Reading the interface of a helical minibinder against TPS69

The starting design is a 65-residue minibinder with two helices, set against a largely helical surface of TPS69, a protein from rosids.

Target sequence: MLSLQWLDLLKSMLREAEWLRDKSVPTMDDYMKNGYVSFALGPIVLPTLYLVGPKLSGKVVQDPEIRHLYELMSTFGRLLNDIRSFKRESEEGKLNAVSLCIIHGGGIITEEETIKEMMSFIATKRRELLKLVLQEKGSLIPRECKDLFWKMTRVLHLFYMKDDGFTSHEMINAVNAVIEEPIVLNEL

Starting binder sequence: GRKELIEILIKILKEQAKIFKKLFPLFINEIDDDSENNKKIKKKLRKLRKKDKKIIKEYLKILKS

Predicted starting complex, target first:
Amino acid sequence: MLSLQWLDLLKSMLREAEWLRDKSVPTMDDYMKNGYVSFALGPIVLPTLYLVGPKLSGKVVQDPEIRHLYELMSTFGRLLNDIRSFKRESEEGKLNAVSLCIIHGGGIITEEETIKEMMSFIATKRRELLKLVLQEKGSLIPRECKDLFWKMTRVLHLFYMKDDGFTSHEMINAVNAVIEEPIVLNEL
Amino acid sequence: GRKELIEILIKILKEQAKIFKKLFPLFINEIDDDSENNKKIKKKLRKLRKKDKKIIKEYLKILKS
């Protein structure tokens, strides 16, 4: 199981390396479809699913909801990472979701506007994840297992919300405002 | 070429390994020590992390050779 997780991770990293070598500009969809895998949360969270609850049946393990929870959690983390690293990665010529949004938008919107839009999208992913974690009816995944994805989202919030000297105060404040907004259960 | 691709891949892999190293202990701390079962889970996860570190190091050696 763990070596298969690392193989998928390495394949996605190879795809990013190919884009960089070829100076390709992927679509945002292709970038994110690959990027939630290449952001290395799988080796941390997925093995924990097999340990925290009772033995999971094959039916539960194969349920597509696990992949959906993982995608939401990892998209949240990848986009926070890209926002935090945008200035450095832009200077290094690396692919970054902020840079790609600007390129695909034809350069019309500013970096600040792009980051604000991305933070709104991140908040949407956070809300979708919590909705799935709290959903009991129609879910085969034990709540204790689903909680792991939410716990990692809290870790990602803690890890990326510190001022590191490269991130503008405006960007940090925007991220704090969006992430710290309470989630109202009626909205689920 | 191929050599450029390998150099880029090594950089990507090293960057993700640094993130993994920083996130793992924070995630482990989200699992409370309030039960013996949770302590066993944390111990097993630390063993798996050691195996993952060996896999990454071995792969980096292959890429650099």
């Amino acid at each position: 199981m763990l070596s298969l997780q690392w193989l998928d991770l390495l394949k996605s990293m190879l795809r990013e390396a190919e884009w960089l070598r070829d100076k390709s500009v992927p679509t945002m969809d292709d970038y994110m479809k690959n990027g939630y895998v290449s952001f290395a949360l799988g080796p941390i969270v997925l093995p924990t699913l097999y340990l925290v609850g009772p033995k999971l049946s094959g039916k539960v393990v194969q349920d597509p909801e696990i992949r959906h929870l993982y995608e939401l959690m990892s998209t949240f983390g990848r986009l926070l990472n890209d926002i935090r690293s945008f200035k450095r990665e832009s200077e290094e010529g690396k692919l970054n979701a902020v840079s790609l949004c600007i390129i695909h938008g034809g350069g019309i919107i500013t970096e600040e506007e792009t980051i604000k839009e991305m933070m709104s999208f991140i908040a949407t992913k956070r809300r979708e994840l919590l909705k799935l974690v709290l959903q009991e009816k129609g879910s085969l995944i034990p709540r204790e297992c689903k909680d792991l994805f939410w716990k990692m989202t809290r870790v990602l919030h803690l890890f990326y919300m510190k001022d590191d000297g490269f991130t503008s105060h405006e960007m940090i404040n925007a991220v704090n405002a969006v992430i710290e907004e309470p989630i109202v259960l009626n909205e689920l | 070429g191929r050599k450029e691709l390998i150099e880029i891949l090594i950089k990507i892999l090293k960057e993700q390994a640094k993130i993994f190293k920083k996130l793992f202990p924070l995630f482990i701390n989200e699992i409370d020590d309030d039960s013996e079962n949770n302590k066993k889970i944390k111990k097993k996860l630390r063993k798996l992390r050691k195996k993952d570190k060996k896999i990454i190091k071995e792969y980096l050696k292959i890429l650099k050779s």

Helix 1 makes most of the contacts, running from the target's Ala17 and Arg21, past Met13, Phe39 and Ile44, to Val155 and Phe159. Helix 2 lies alongside, covering the target's Leu51, Pro47, Trp6 and Leu10. All structures and outcomes here are computed, so each verdict reflects a modelled interface rather than a binding experiment. Each trial makes its replacements in the incumbent, the best design so far, and is judged against it.

1. Q16L and Y59W. Binder Gln16 touches target Met13, Phe39 and Ala40 and hydrogen-bonds to the Ala40 backbone, while binder Tyr59 rests on target Leu10. Predicted affinity decreases sharply. Leu16 loses Phe39 and the hydrogen bond, and binder Glu15 loses its salt bridges, although Trp59 adds target Trp6. Leaving a backbone group without its polar partner is a plausible cost, but the two replacements cannot be separated.

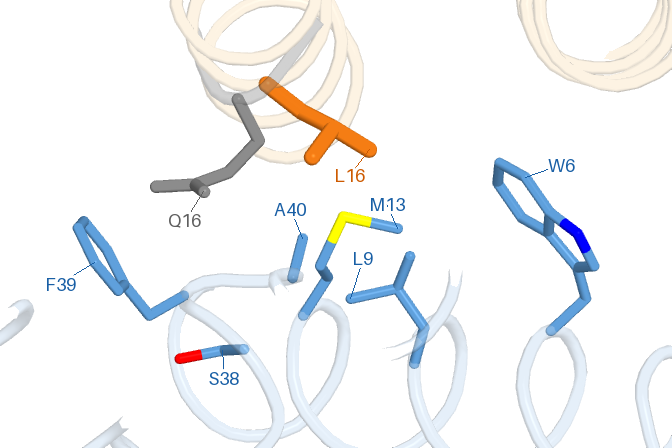
Q16L near target Met13, Phe39 and Ala40, with the old side chain gray, the new one orange and target residues blue. Throughout, dashed lines are the polar contacts of just the one model drawn; a bond that most other predictions lack is treated as absent in the text.

2. L23A and L48V. Binder Leu23 sits against target Leu156 and Phe159, and binder Leu48 against target Pro47. The variant ranks lower. Val48 keeps Pro47, but Ala23 gives up its old partners and only grazes target Ile44 and Val155. A methyl group is probably too small to fill this hydrophobic patch.

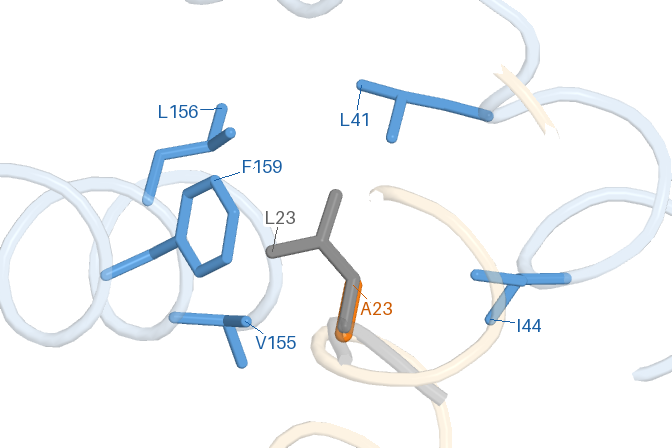
L23A beside target Ile44, Val155, Leu156 and Phe159.

3. L5D and F27M. Binder Leu5 lies among target Leu14, Ala17, Glu18 and Arg21, and binder Phe27 among target Ile44, Val45, Thr48 and Met152. The calculation strongly disfavors the pair and cannot place the binder reliably. Burying a carboxylate near Glu18 could be responsible, as could exchanging a well-surrounded ring for a flexible chain.

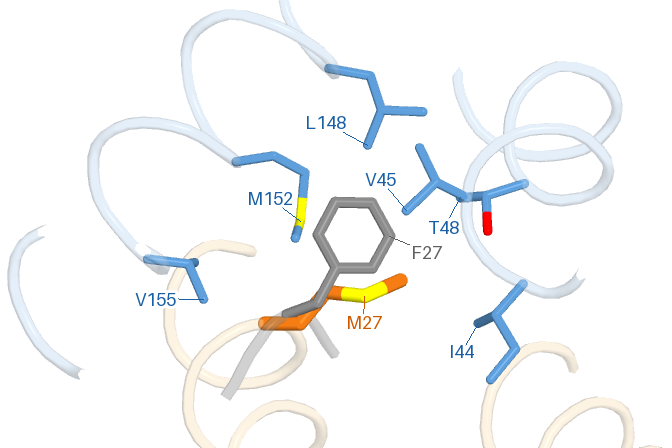
F27M among target Ile44, Val45, Thr48 and Met152.

4. E4Y and Q16Y. Binder Glu4 leans on target Arg21, and binder Gln16 still holds its hydrogen bond to the target's Ala40 backbone. The modelled interface deteriorates. Both tyrosines keep the old neighbors, but the hydrogen bond disappears. Since leucine loses it too, position 16 seems to need glutamine's amide more than extra bulk.

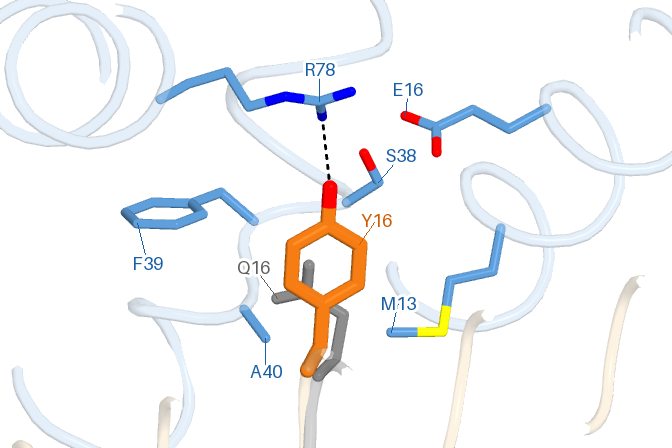
Q16Y next to target Met13, Phe39 and Ala40.

5. I12L and L48R. Binder Ile12 touches target Met13, Glu16 and Ala17, and binder Leu48 touches target Pro47. Predicted affinity increases, and this becomes the incumbent. Leu12 has the same partners as isoleucine, while Arg48 keeps Pro47 and adds a hydrogen bond to target Gln5. That bond may help, as may leucine's greater preference for helices, but neither replacement is tested alone.

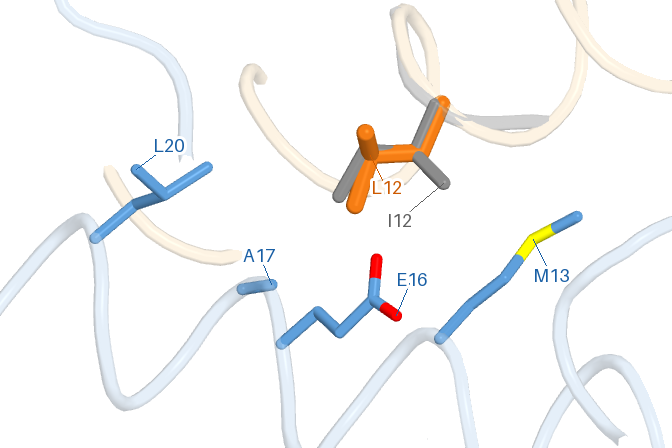
I12L facing target Met13, Glu16, Ala17 and Leu20.

6. K11T, L13I and E30P. Binder Lys11 sits by the like-charged target Lys94, and binder Leu13 meets target Leu10 and Met13. Binder Glu30 contacts target Lys151 and Val155, with a backbone hydrogen bond to Lys151 and a salt bridge to Arg154. Predicted affinity is far lower, and no trustworthy placement emerges. Proline cannot form the salt bridge and tends to disrupt helices, and the two β-branched residues may weaken helix 1 further.

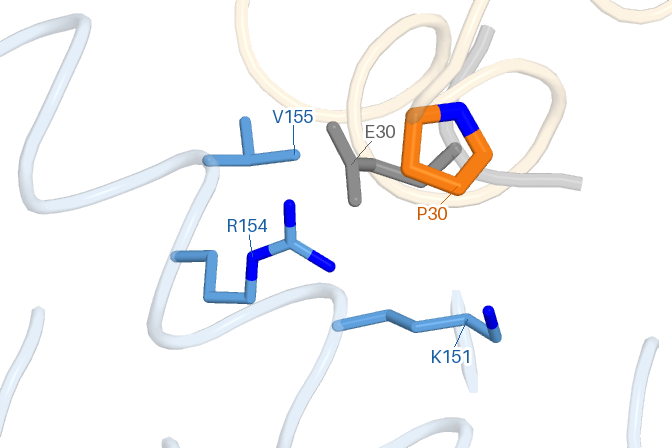
E30P near target Lys151, Arg154 and Val155, with the variant laid onto the incumbent's pose.

7. L26M, L45N and I55F. Binder Leu26 covers target Val155 and Phe159, Leu45 covers target Thr48 and Leu51, and Ile55 meets target Met1 and Leu2. This design ranks much lower. Met26 keeps its partners and adds target Leu158, but neither Asn45 nor Phe55 holds a consistent contact. The damage therefore probably lies in helix 2, where a small polar amide is a poor match for the target's Leu51.

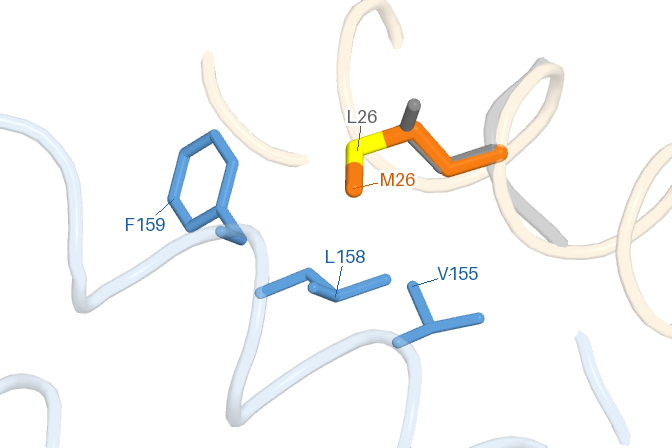
L26M against target Val155, Leu158 and Phe159.

8. L12F and Y59I. Binder Leu12 contacts target Met13, Glu16 and Ala17, and binder Tyr59 now contacts target Leu2 and Leu10. The calculation disfavors the combination. Phe12 reaches target Leu20 and Lys94 but leaves Met13, while Ile59 keeps tyrosine's partners. Binder Gln16 shifts its hydrogen bond from the target's Ala40 backbone to that of Phe39. With gains and losses mixed, the contacts offer no clear explanation.

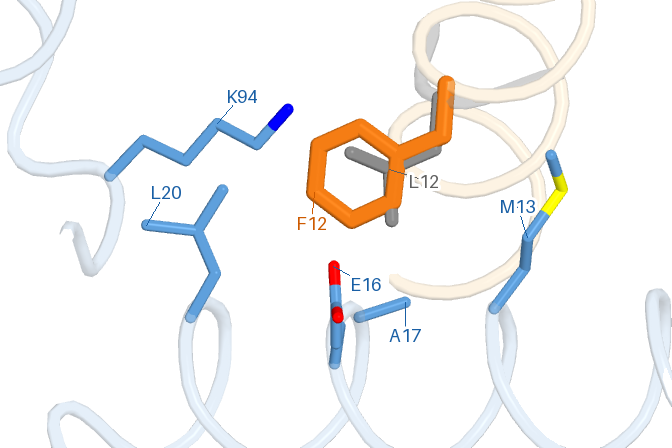
L12F among target Met13, Glu16, Ala17, Leu20 and Lys94.

9. L12F and D52N. The same replacement of binder Leu12 is paired with one at Asp52, which touches and hydrogen-bonds to target Trp6. Predicted affinity is lower. Phe12 again trades Met13 for Leu20 and Lys94. Asn52 stays against Trp6 but bonds to the backbone of target Pro43 instead. A carboxylate may be the better acceptor for the indole NH, though Phe12 could share the cost.

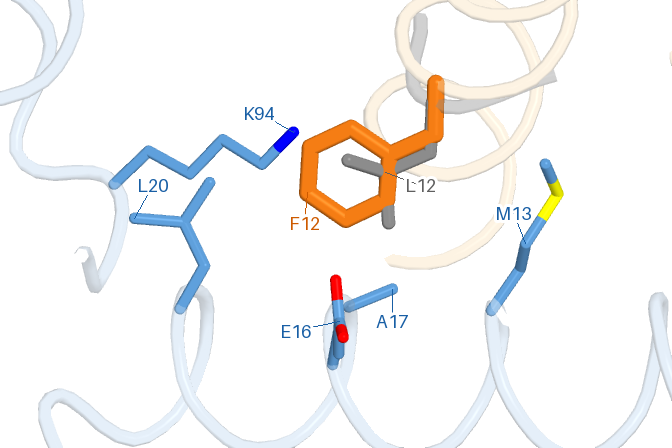
L12F with target Glu16, Ala17, Leu20 and Lys94 around it.

10. L12F and F24Q. Binder Leu12 is replaced as before, this time along with Phe24, which in the incumbent only brushes target Ile44. The modelled interface improves, giving a new incumbent. Phe12 reaches target Leu20 and Lys94 while also keeping Met13, and Gln24 settles against Ile44. Because trials 8 to 10 share L12F, the accompanying replacement evidently matters. Removing an underused ring at position 24 may let helix 1 seat better.

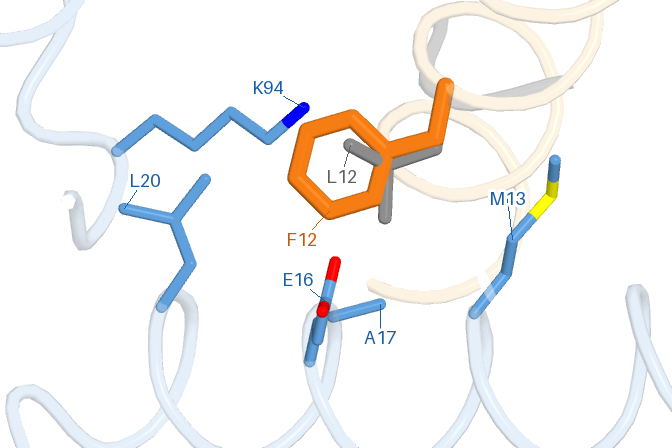
L12F alongside target Met13, Glu16, Ala17, Leu20 and Lys94.

11. I41L and R48N. Binder Ile41 touches target Leu51 and Val52, and binder Arg48 now touches just target Pro47. Predicted affinity is essentially unchanged, so the incumbent stays. Leu41 keeps the same partners, and Asn48 trades Pro47 for target Leu2. Both positions appear tolerant, which suggests that arginine is not essential at 48.

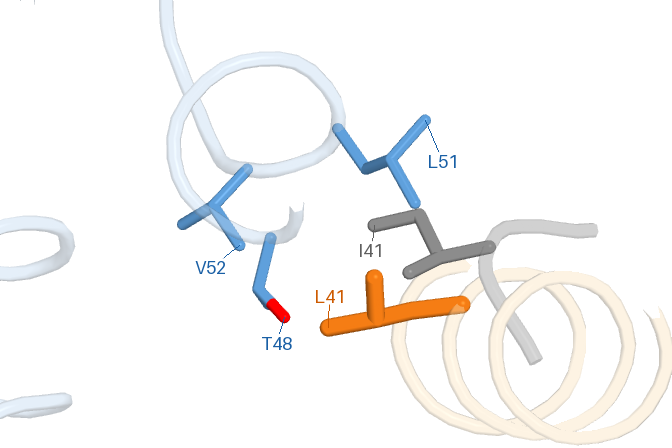
I41L beside target Thr48, Leu51 and Val52.

12. L13F, E15V and Y59I. Binder Leu13 contacts target Leu10 and Met13, and binder Tyr59 contacts Leu10. Binder Glu15 forms a salt bridge with target Lys94 but also lies near the acidic Glu89 and Glu92. The calculation favors this set, and all three replacements are carried forward. Phe13 and Ile59 both add target Trp6, while Val15 only skims target Arg88. Fuller burial of Trp6 and relief of charge repulsion are both plausible gains. Y59I also appears in the lower-ranked trial 8, so its value may depend on context.

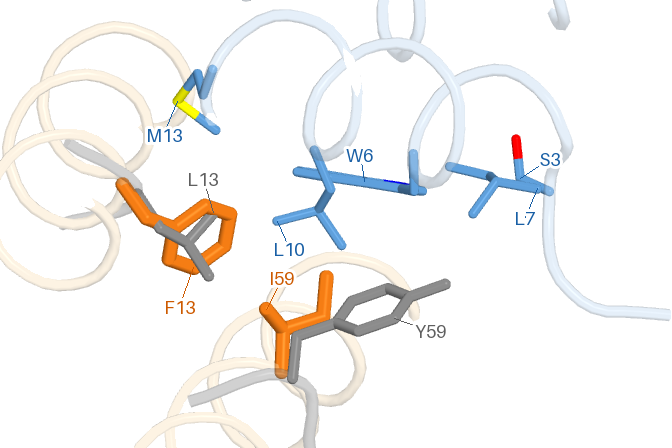
Y59I and L13F around target Trp6, Leu10 and Met13.

13. F13Y and E30D. Binder Phe13 lies against target Trp6, Leu10 and Met13, and binder Glu30 bridges to target Arg154 while touching Lys151 and Val155. Predicted affinity decreases steeply, with no dependable model of the complex. Tyrosine may push a hydroxyl into a nonpolar cluster, and the shorter aspartate may not reach Arg154. Either could account for the result.

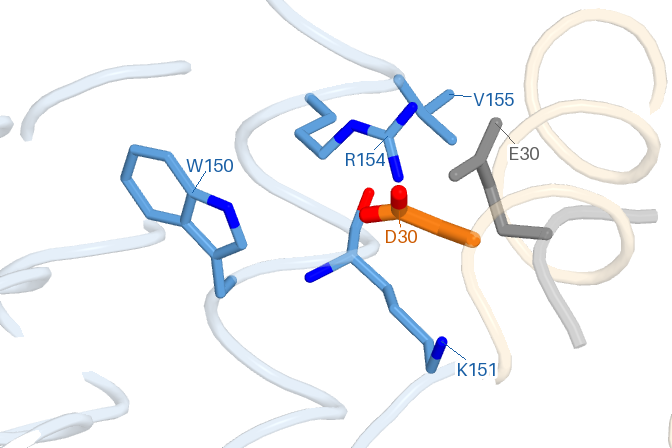
E30D near target Lys151, Arg154 and Val155, with the variant superimposed on the incumbent's pose.

14. F27Y and L45F. Binder Phe27 is enclosed by target Ile44, Val45, Thr48, Leu148 and Met152, and binder Leu45 rests on target Thr48 and Leu51. The modelled interface deteriorates severely. The binder shifts, neither new residue keeps a stable contact, and binder Gln16 loses its bond to target Ala40. Both positions border Thr48, where there may be no room for an added hydroxyl or a larger ring.

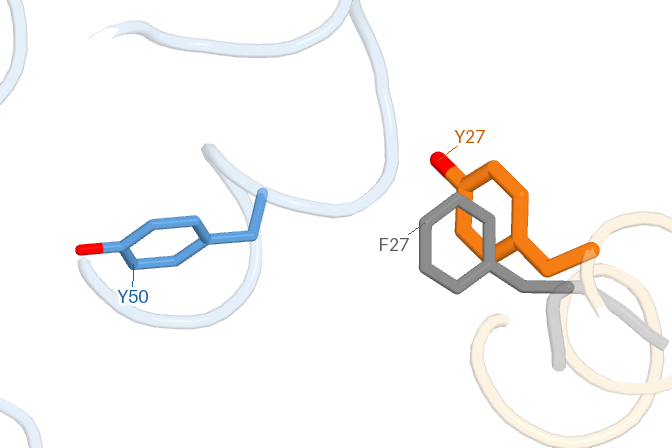
F27Y with target Tyr50, the incumbent binder laid onto the variant's pose.

15. R2E and F20I. Binder Arg2 makes only glancing contact with target Arg21, while binder Phe20 spans target Trp6, Ala40, Pro43 and Ile44. The result ranks lower. Glu2 is just as marginal, and Ile20 loses Pro43. Nearby, binder Ile19 leaves target Phe39, and binder Asp52 loses its bond to target Trp6. Isoleucine probably underfills the space that the ring occupies.

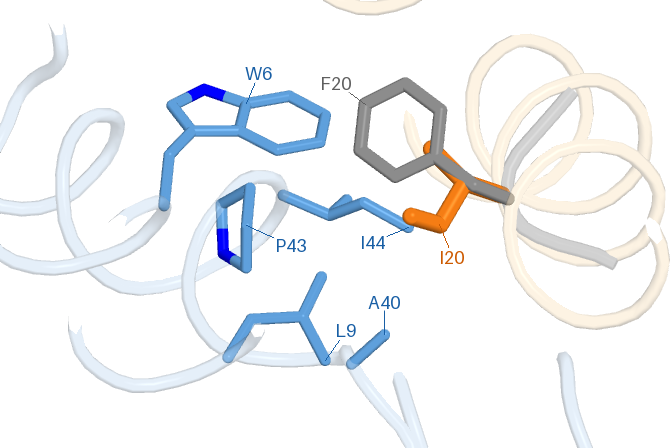
F20I among target Trp6, Ala40, Pro43 and Ile44.

16. L26G and R48L. Binder Leu26 touches target Val155, and binder Arg48 touches target Pro47. The pair is heavily disfavored by the calculation, and the binder's position becomes uncertain. Leucine at 48 is compatible with the starting complex, so glycine is the likelier cause: it removes the side chain covering Val155 and tends to loosen a helix.

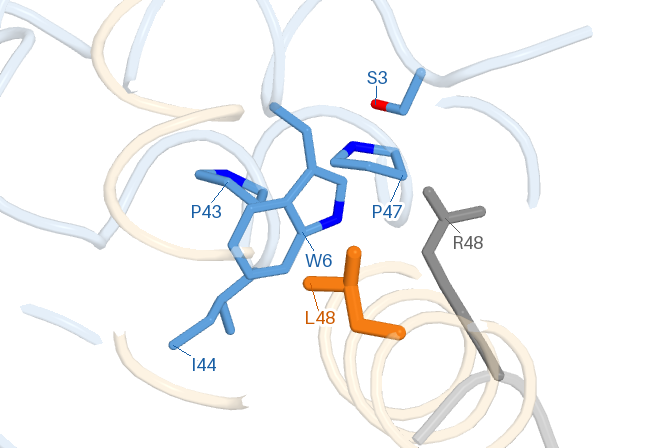
R48L near target Trp6, Pro43 and Pro47, with the variant laid onto the incumbent's pose.

17. E4W and F27L. Binder Glu4 lies against target Arg21, and binder Phe27 fills its pocket between target Ile44 and Met152. Predicted affinity decreases. Trp4 adds target Leu20. Leu27 touches target Leu148, Lys151 and Met152 but loses Ile44, Val45 and Thr48, so it appears too short to span the pocket.

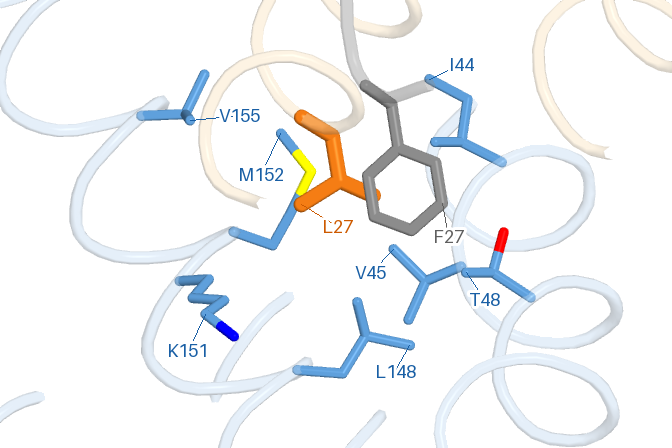
F27L among target Ile44, Val45, Thr48, Leu148, Lys151 and Met152.

The best design overall is the one from trial 12. It differs from the start by I12F, L13F, E15V, F24Q, L48R and Y59I, ranks far higher, and has a confidently predicted interface.

Final binder sequence: GRKELIEILIKFFKVQAKIFKKLQPLFINEIDDDSENNKKIKKKLRKRRKKDKKIIKEILKILKS

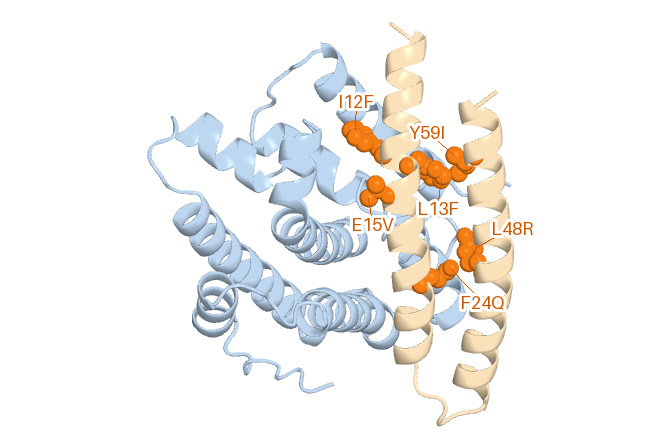
The whole final complex, with the target pale blue, the binder pale orange and side chains that differ from the start as orange spheres.

Because replacements always come in groups, the preferences at single positions are inferences. Along helix 1, the predictions favor a continuous hydrophobic face. Binder Leu5 and Phe12 cover the target's Ala17 region, Phe13 and Phe20 flank target Trp6, and Leu23 and Leu26 cover the patch from target Val155 to Phe159. Binder Phe27 fills the pocket between target Ile44 and Met152, and every variant that replaces it ranks lower. On helix 2, aliphatic residues at 41 and 45 suit target Leu51, and those at 55, 56 and 59 close around target Trp6.

The favored designs also keep specific polar links: binder Gln16 to the target's Ala40 backbone, Glu30 to target Arg154, and Asp52 to target Trp6. Binder position 48 is more flexible, glutamine serves at 24, and the salt bridge from 15 appears dispensable. The predictions argue against shrinking the side chains at 20, 23, 26 and 27, adding hydroxyls at 13 or 27, putting a charge at 5, using a polar or aromatic residue at 45, and placing glycine or proline in the binding stretch of helix 1.